Q: The target is a DUF6869 domain-containing protein from Xanthomonadaceae: MEDSIDIETWANAFIELHSIEQEIDTDHPLWWAVERTFHGLRRDDAEDLWDFVLFVLGRRPNENVLSCLAAGPLEDLIAYDGKYFIDRIELLVLHDPAFKHLLGGVWQNQTPSDIWSRVEQCRGAAW

The starting design is an 87-residue minibinder: SPGLDAVRKYLKENATAEKVFDFIKFLARQKNYLTNLFKADPEDDDVYDALVFVRAALFLAVQFMIMNGLETEETKKHKLFPIRVIL

This is the structural model for those sequences.
Amino acid sequence: MEDSIDIETWANAFIELHSIEQEIDTDHPLWWAVERTFHGLRRDDAEDLWDFVLFVLGRRPNENVLSCLAAGPLEDLIAYDGKYFIDRIELLVLHDPAFKHLLGGVWQNQTPSDIWSRVEQCRGAAW
Amino acid sequence: SPGLDAVRKYLKENATAEKVFDFIKFLARQKNYLTNLFKADPEDDDVYDALVFVRAALFLAVQFMIMNGLETEETKKHKLFPIRVIL
Repeated sequence: MEDSIDIETWANAFIELHSIEQEIDTDHPLWWAVERTFHGLRRDDAEDLWDFVLFVLGRRPNENVLSCLAAGPLEDLIAYDGKYFIDRIELLVLHDPAFKHLLGGVWQNQTPSDIWSRVEQCRGAAW
Repeated sequence: SPGLDAVRKYLKENATAEKVFDFIKFLARQKNYLTNLFKADPEDDDVYDALVFVRAALFLAVQFMIMNGLETEETKKHKLFPIRVIL
């Protein structure tokens, strides 16, 4: 991989940025960590975004980080690449209460109805 | 096209709840439009770049609304609504 994405560095930057109690500005030195999550709309980058989501979740971050993780990266993966991830999502929910909780923050948005019905069947309470 | 500096300037010059929320709704509509264009032609780098810009602008506008206490009654009933509008 030419762009050897250090998932840990990316996840740490994302968590640090969303842990500050001040306005997050696109001039912030860590803004690149948020902008990089926008790249997952391309299929080639979606697997990196998936690994990023799991890494951030595994750090057991606060509610603000979880909200940003659910409403941005995870929702994108489901909305645009759900057919590739839905089996993994269903499996994770069976074994990972934190992931089940995280799914509650995801909105349908433009998710196809067949994928969304499967998400709704396995997630916890919507929040 | 205006850069993110233009977005920051617009928000500062139009810092009322109504104007900021109208701008957020405009950006959300652009995001949906560009997402549909991107799904129709996923190799269009110009559309992708525009989509990235609009999502960044949405993030800025939502953060500006929250940090400056410019939420409306509509947005207040969904405390996480501004985060979800980013997408």

Where do they meet?

A: The binder's helix 3 lies against target W31, V34, F38 and L41 and reaches the target loop from E23 to T26. Helix 1 also touches that loop, helix 2 meets target L41, R42 and Y80, and the binder's C-terminal loop lies by target S67, A71 and W107. All structures and outcomes here are computed predictions, not measurements.

Q: How does the mutant Y48->R/F59->V/F64->Y fare?

A: Binder Y48 touches target H39 and R42 and hydrogen-bonds to the H39 backbone. F59 rests against target I24, W31 and V34, while F64 has no consistent partner. The mutant ranks lower and cannot be placed reliably on the target. Losing two interface rings may be responsible, but the changes cannot be separated.

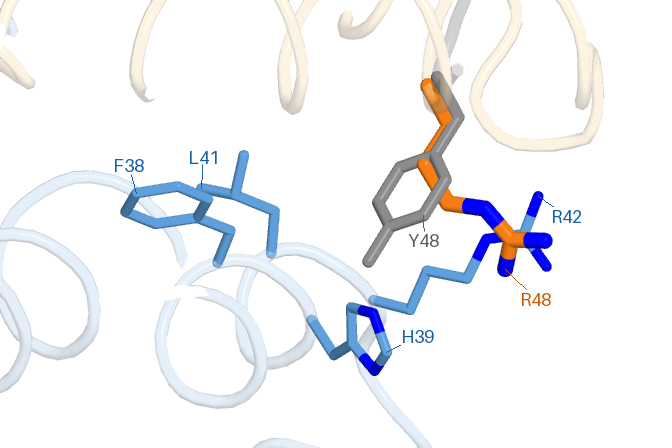
Y48->R is overlaid on the parent's pose, with the old side chain gray, the new one orange, and target F38, H39, L41 and R42 blue. Here and below, any dashes link polar atoms that lie close in one sampled model; the description keeps to bonds found in a majority of the models.

Q: What about M67->K?

A: M67, in helix 3, leans on target E23. Predicted binding is essentially unchanged, so the starting design remains the parent sequence. Lysine also touches E23 but forms no salt bridge, which may be why the opposite charge adds nothing.

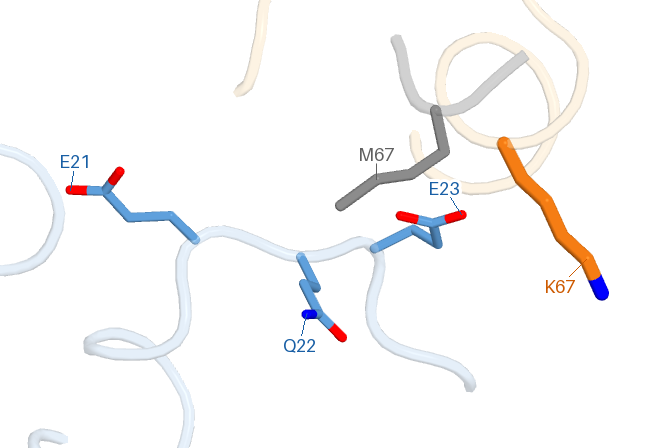
M67->K is shown beside target E21, Q22 and E23.

Q: And D45->E/F81->H/I86->N?

A: Binder D45, in helix 3, forms a salt bridge with target R42. In the binder's loop, F81 touches target W107 and I86 has no steady partner. Predicted binding is far stronger, and this becomes the parent sequence. E45 keeps the bridge, H81 hydrogen-bonds to target S67 and touches C68 and A71, and N86 meets target N109. The binder also shifts, bringing K79 against target W107. A better-seated loop is plausible, though no single change can take the credit.

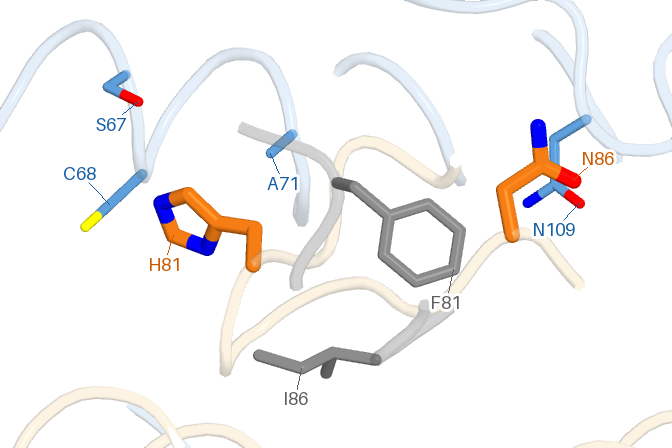
F81->H/I86->N is shown with target S67, C68, A71 and N109, the old binder overlaid on the new pose.

Q: What does K79->L do?

A: That loop lysine lies against target W107, and replacing it lowers predicted affinity. Leucine only grazes the ring, and binder I83 loses target F14. Lysine's long, positively charged side chain probably suits the tryptophan better.

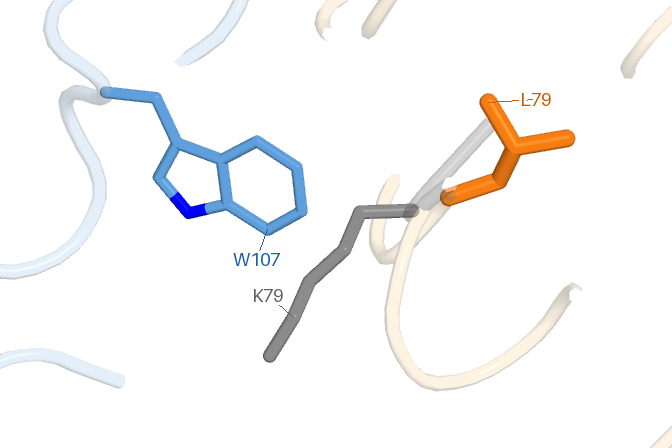
K79->L is shown beside target W107.

Q: What happens with F59->L?

A: F59, in helix 3, sits among target I24, W31 and V34. This mutant ranks far lower. Leucine just brushes W31, the binder shifts, and H81 loses target C68 and A71. The hydrophobic patch seems to need the larger ring to hold the binder in position.

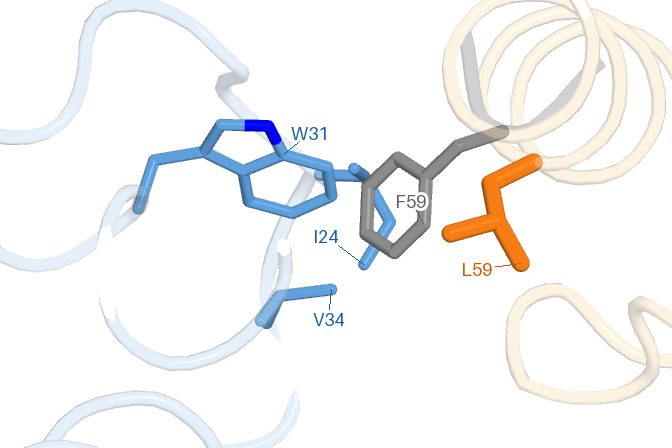
F59->L is shown with target I24, W31 and V34.

Q: And T35->M?

A: Binder T35, in helix 2, touches target Y80. The ranking hardly moves, and the change is not kept. Methionine reaches target L41 as well as Y80, but the added hydrophobic contact apparently counts for little.

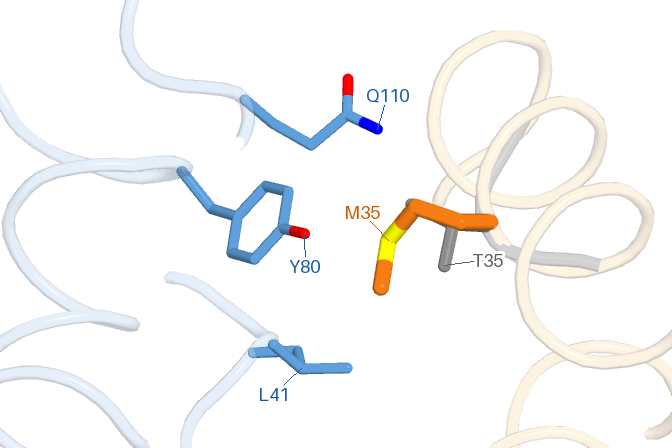
T35->M is shown near target L41, Y80 and Q110.

Q: How about Q63->V?

A: Q63, in helix 3, touches target E23 and I24 and hydrogen-bonds to the I24 backbone. Predicted binding is much weaker. Valine still touches I24, but its side chain cannot hydrogen-bond, a likely cause of the drop. Binder K79 also loses target W107.

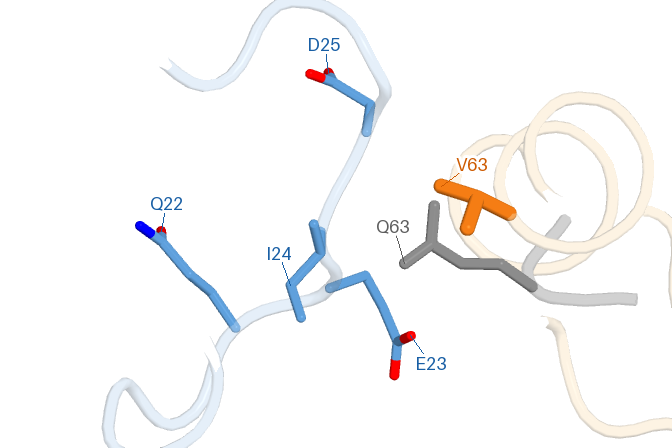
Q63->V is shown along target Q22, E23, I24 and D25.

Q: What comes of Y48->K/Q63->I/H81->V?

A: Y48 rests against target H39 and R42, Q63 bonds to the target I24 backbone, and H81 bonds to target S67. The mutant ranks far lower, with no dependable bound arrangement. Removing two hydrogen-bonding side chains and a tyrosine ring could explain it. That fits Q63->V, though each change's share is unknown.

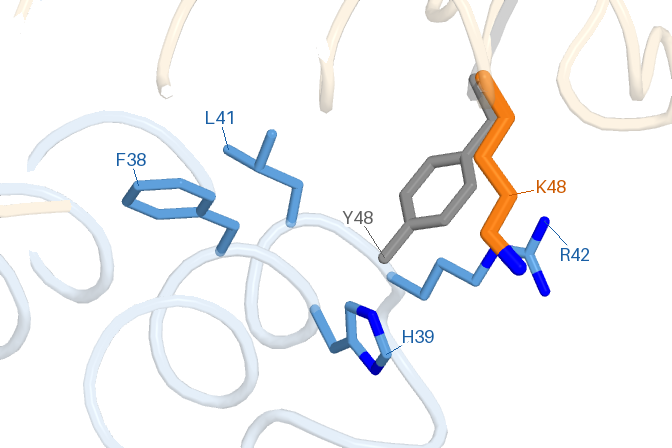
Y48->K is overlaid on the parent's pose beside target F38, H39, L41 and R42.

Q: And K79->V?

A: In the parent sequence, K79 still lies against target W107. Predicted binding is reduced. Like leucine, valine scarcely reaches the ring, and binder I83 again loses target F14. Both results suggest that lysine's length or charge matters, without showing which.

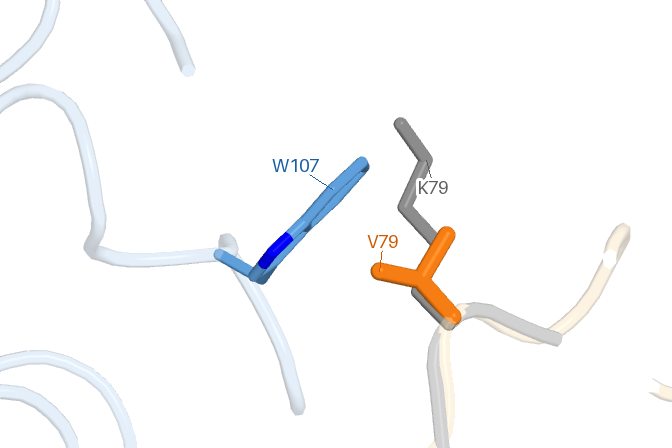
K79->V is shown next to target W107.

Q: What does Q63->N give?

A: The glutamine touches target E23 and I24 and bonds to the I24 backbone. Predicted affinity is far higher, making this the parent sequence. Asparagine hydrogen-bonds to the backbones of both target Q22 and I24, so the shorter amide appears to fit this loop better. In helix 1, D5 gains a hydrogen bond to target T26 and R8 a salt bridge to target D27, while binder T35 and K39 leave target Y80.

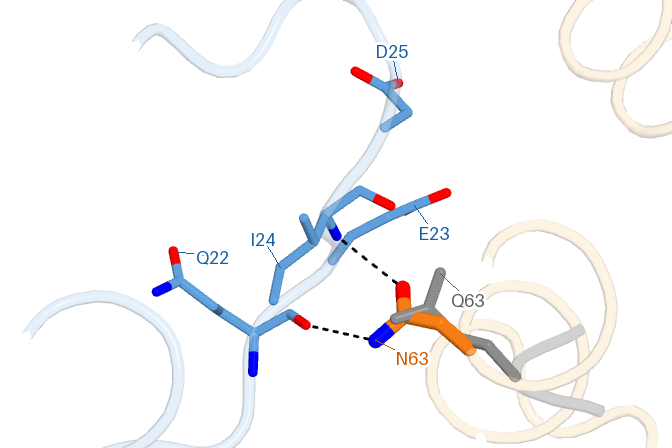
Q63->N is shown along target Q22, E23, I24 and D25.

Q: How does I83->Y do?

A: I83, in the binder's loop, touches target C68. The mutant ranks higher and becomes the parent sequence. Tyrosine nestles among target F14, H18, V34, F38, C68, A71 and G72, and hydrogen-bonds to H18. It probably fills a pocket between target helices that isoleucine leaves partly empty, with a ring for the nonpolar walls and a hydroxyl for the histidine.

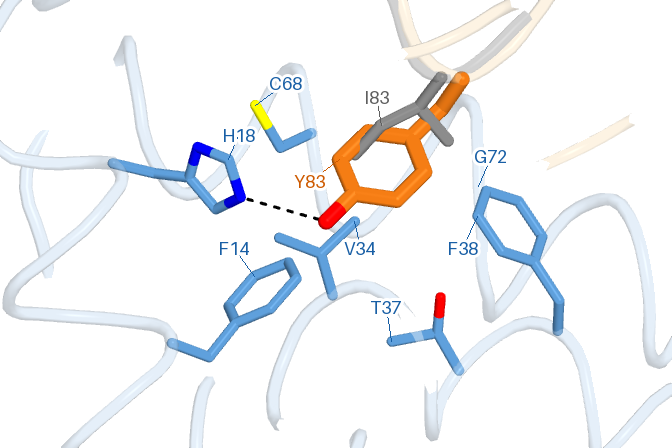
I83->Y is shown among target F14, H18, V34, T37, F38, C68 and G72.

Q: What about V52->T?

A: V52, in helix 3, contacts target F38 and H39. Predicted binding is about the same, so valine stays. Threonine keeps both contacts, presumably because its branched shape is so similar.

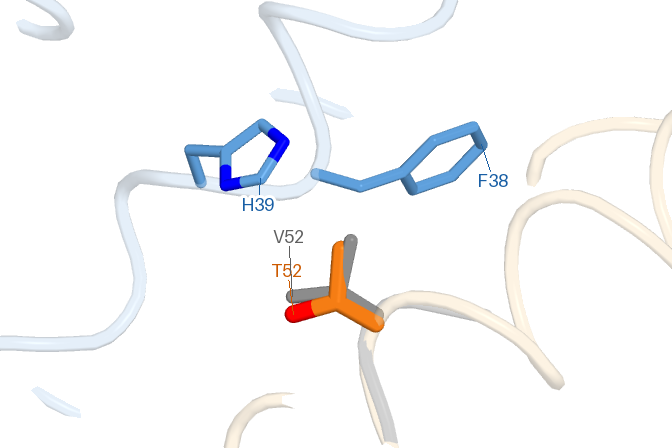
V52->T is shown with target F38 and H39.

Q: And R8->E?

A: R8, in helix 1, touches target D25, hydrogen-bonds to T26 and pairs with the charge of D27. The mutant ranks about level and is not kept. Glutamate loses the salt bridge and sits near the like charge of D25, but bonds to T26, including its backbone. Binder L4 gains contact with target T26 as D5 loses its bond there. These effects may cancel.

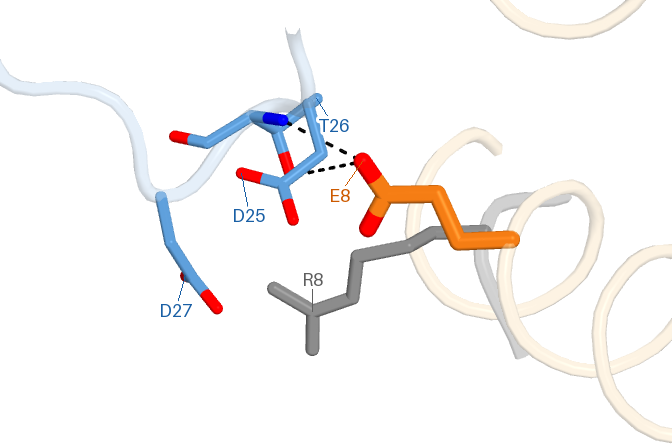
R8->E is shown beside target D25, T26 and D27.

Q: What happens with K12->V?

A: K12, also in helix 1, only skims target D25. Predicted affinity holds roughly steady, and lysine stays. Valine has no lasting contact, suggesting that this position is peripheral.

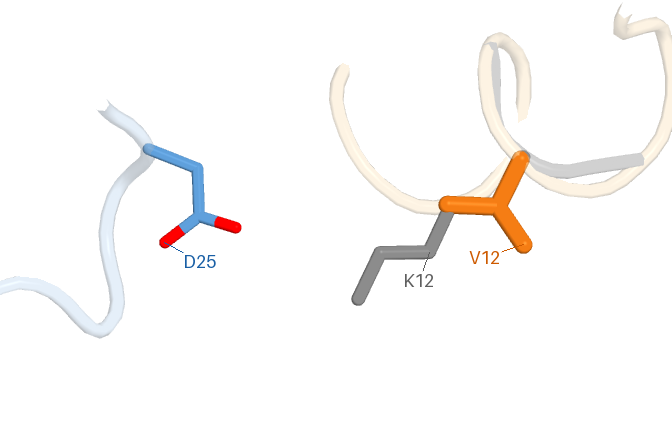
K12->V is shown near target D25.

Q: How about R8->K?

A: The arginine engages target D25, T26 and D27. Predicted binding is effectively unchanged, and the parent sequence stands. Lysine preserves the T26 hydrogen bond and the D27 salt bridge. Since glutamate does about as well, charge here seems unimportant.

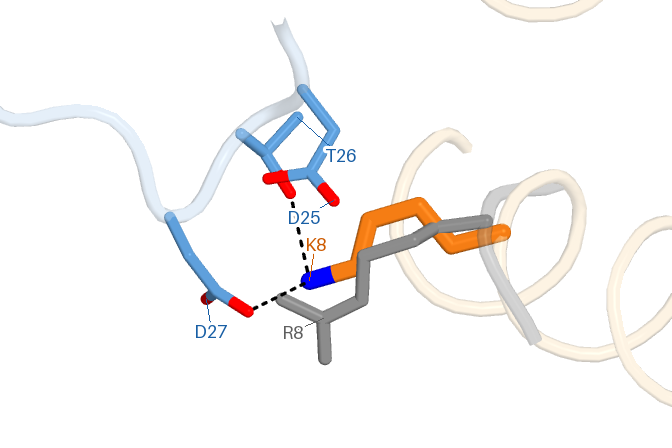
R8->K is shown beside target D25, T26 and D27.

Q: And N86->Y?

A: N86, in the binder's loop, makes only glancing contact with target W107 and N109. The mutant ranks alongside the parent sequence and is not carried forward. Tyrosine hydrogen-bonds to target E75 and N109, while binder K39 loses its bond to the target Q110 backbone. The contacts do not clearly explain the lack of gain.

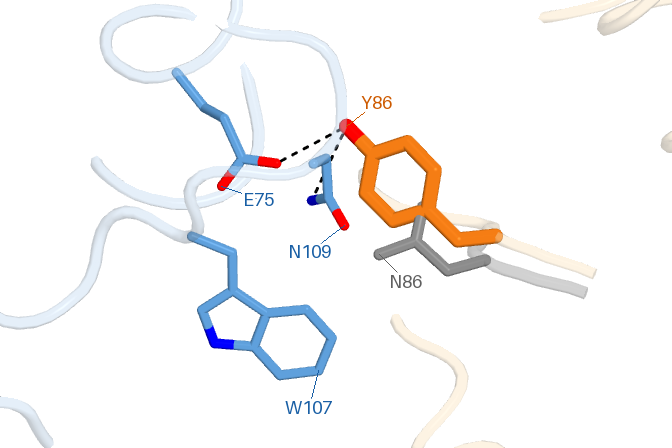
N86->Y is shown with target E75, W107 and N109.

Q: What does L4->M/Y48->W/R55->L do?

A: L4, in helix 1, touches target W31. In helix 3, Y48 meets target H39 and R42 and bonds to the H39 backbone, while R55 touches target F38 and forms a salt bridge with D76. Predicted binding is weaker. M4 meets target T26, W48 spreads over target F38, H39, L41 and R42 without the hydrogen bond, and L55 keeps only target F38. The lost polar interactions may outweigh the broader packing, but no change is isolated.

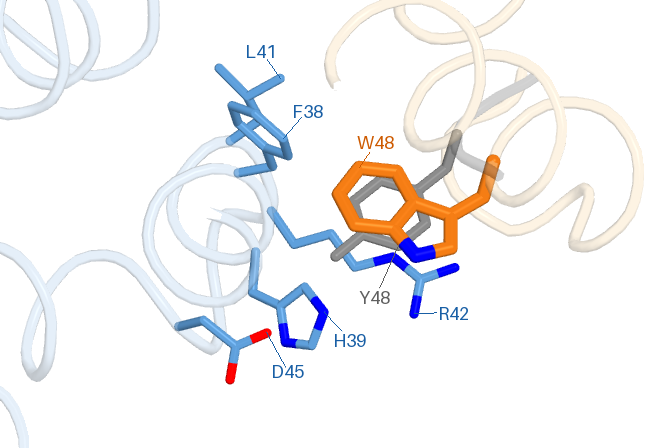
Y48->W is shown with target F38, H39, L41, R42 and D45.

Q: Which design ranks highest overall?

A: The one carrying D45->E/Q63->N/F81->H/I83->Y/I86->N, which ranks far higher than the start and has a confidently predicted interface: SPGLDAVRKYLKENATAEKVFDFIKFLARQKNYLTNLFKADPEDEDVYDALVFVRAALFLAVNFMIMNGLETEETKKHKLHPYRVNL

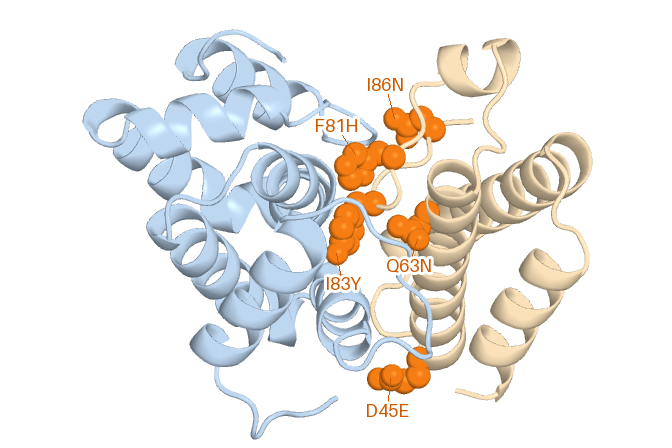
The final complex has the target pale blue and the binder pale orange, with side chains that differ from the start as orange spheres.

Q: What does this target want from a binder?

A: The predictions favor aromatic rings in its hydrophobic site: phenylalanine at binder position 59, against target I24, W31 and V34, and tyrosine at 83, reaching target H18. They favor a short amide at 63 for the backbone of target Q22 and I24, and lysine at 79 beside target W107.

Binder E45, H81 and N86 are favored as a group, though 86 also accepts tyrosine. Keeping Y48 by target H39 and R55 by target D76 is supported only by combined changes. Binder positions 8, 12, 35, 52 and 67 tolerate the substitutions tried without gain, so extra contacts alone need not improve predicted binding. The predictions argue against a smaller aliphatic residue at 59, and against branched hydrophobic side chains at 63 or 79.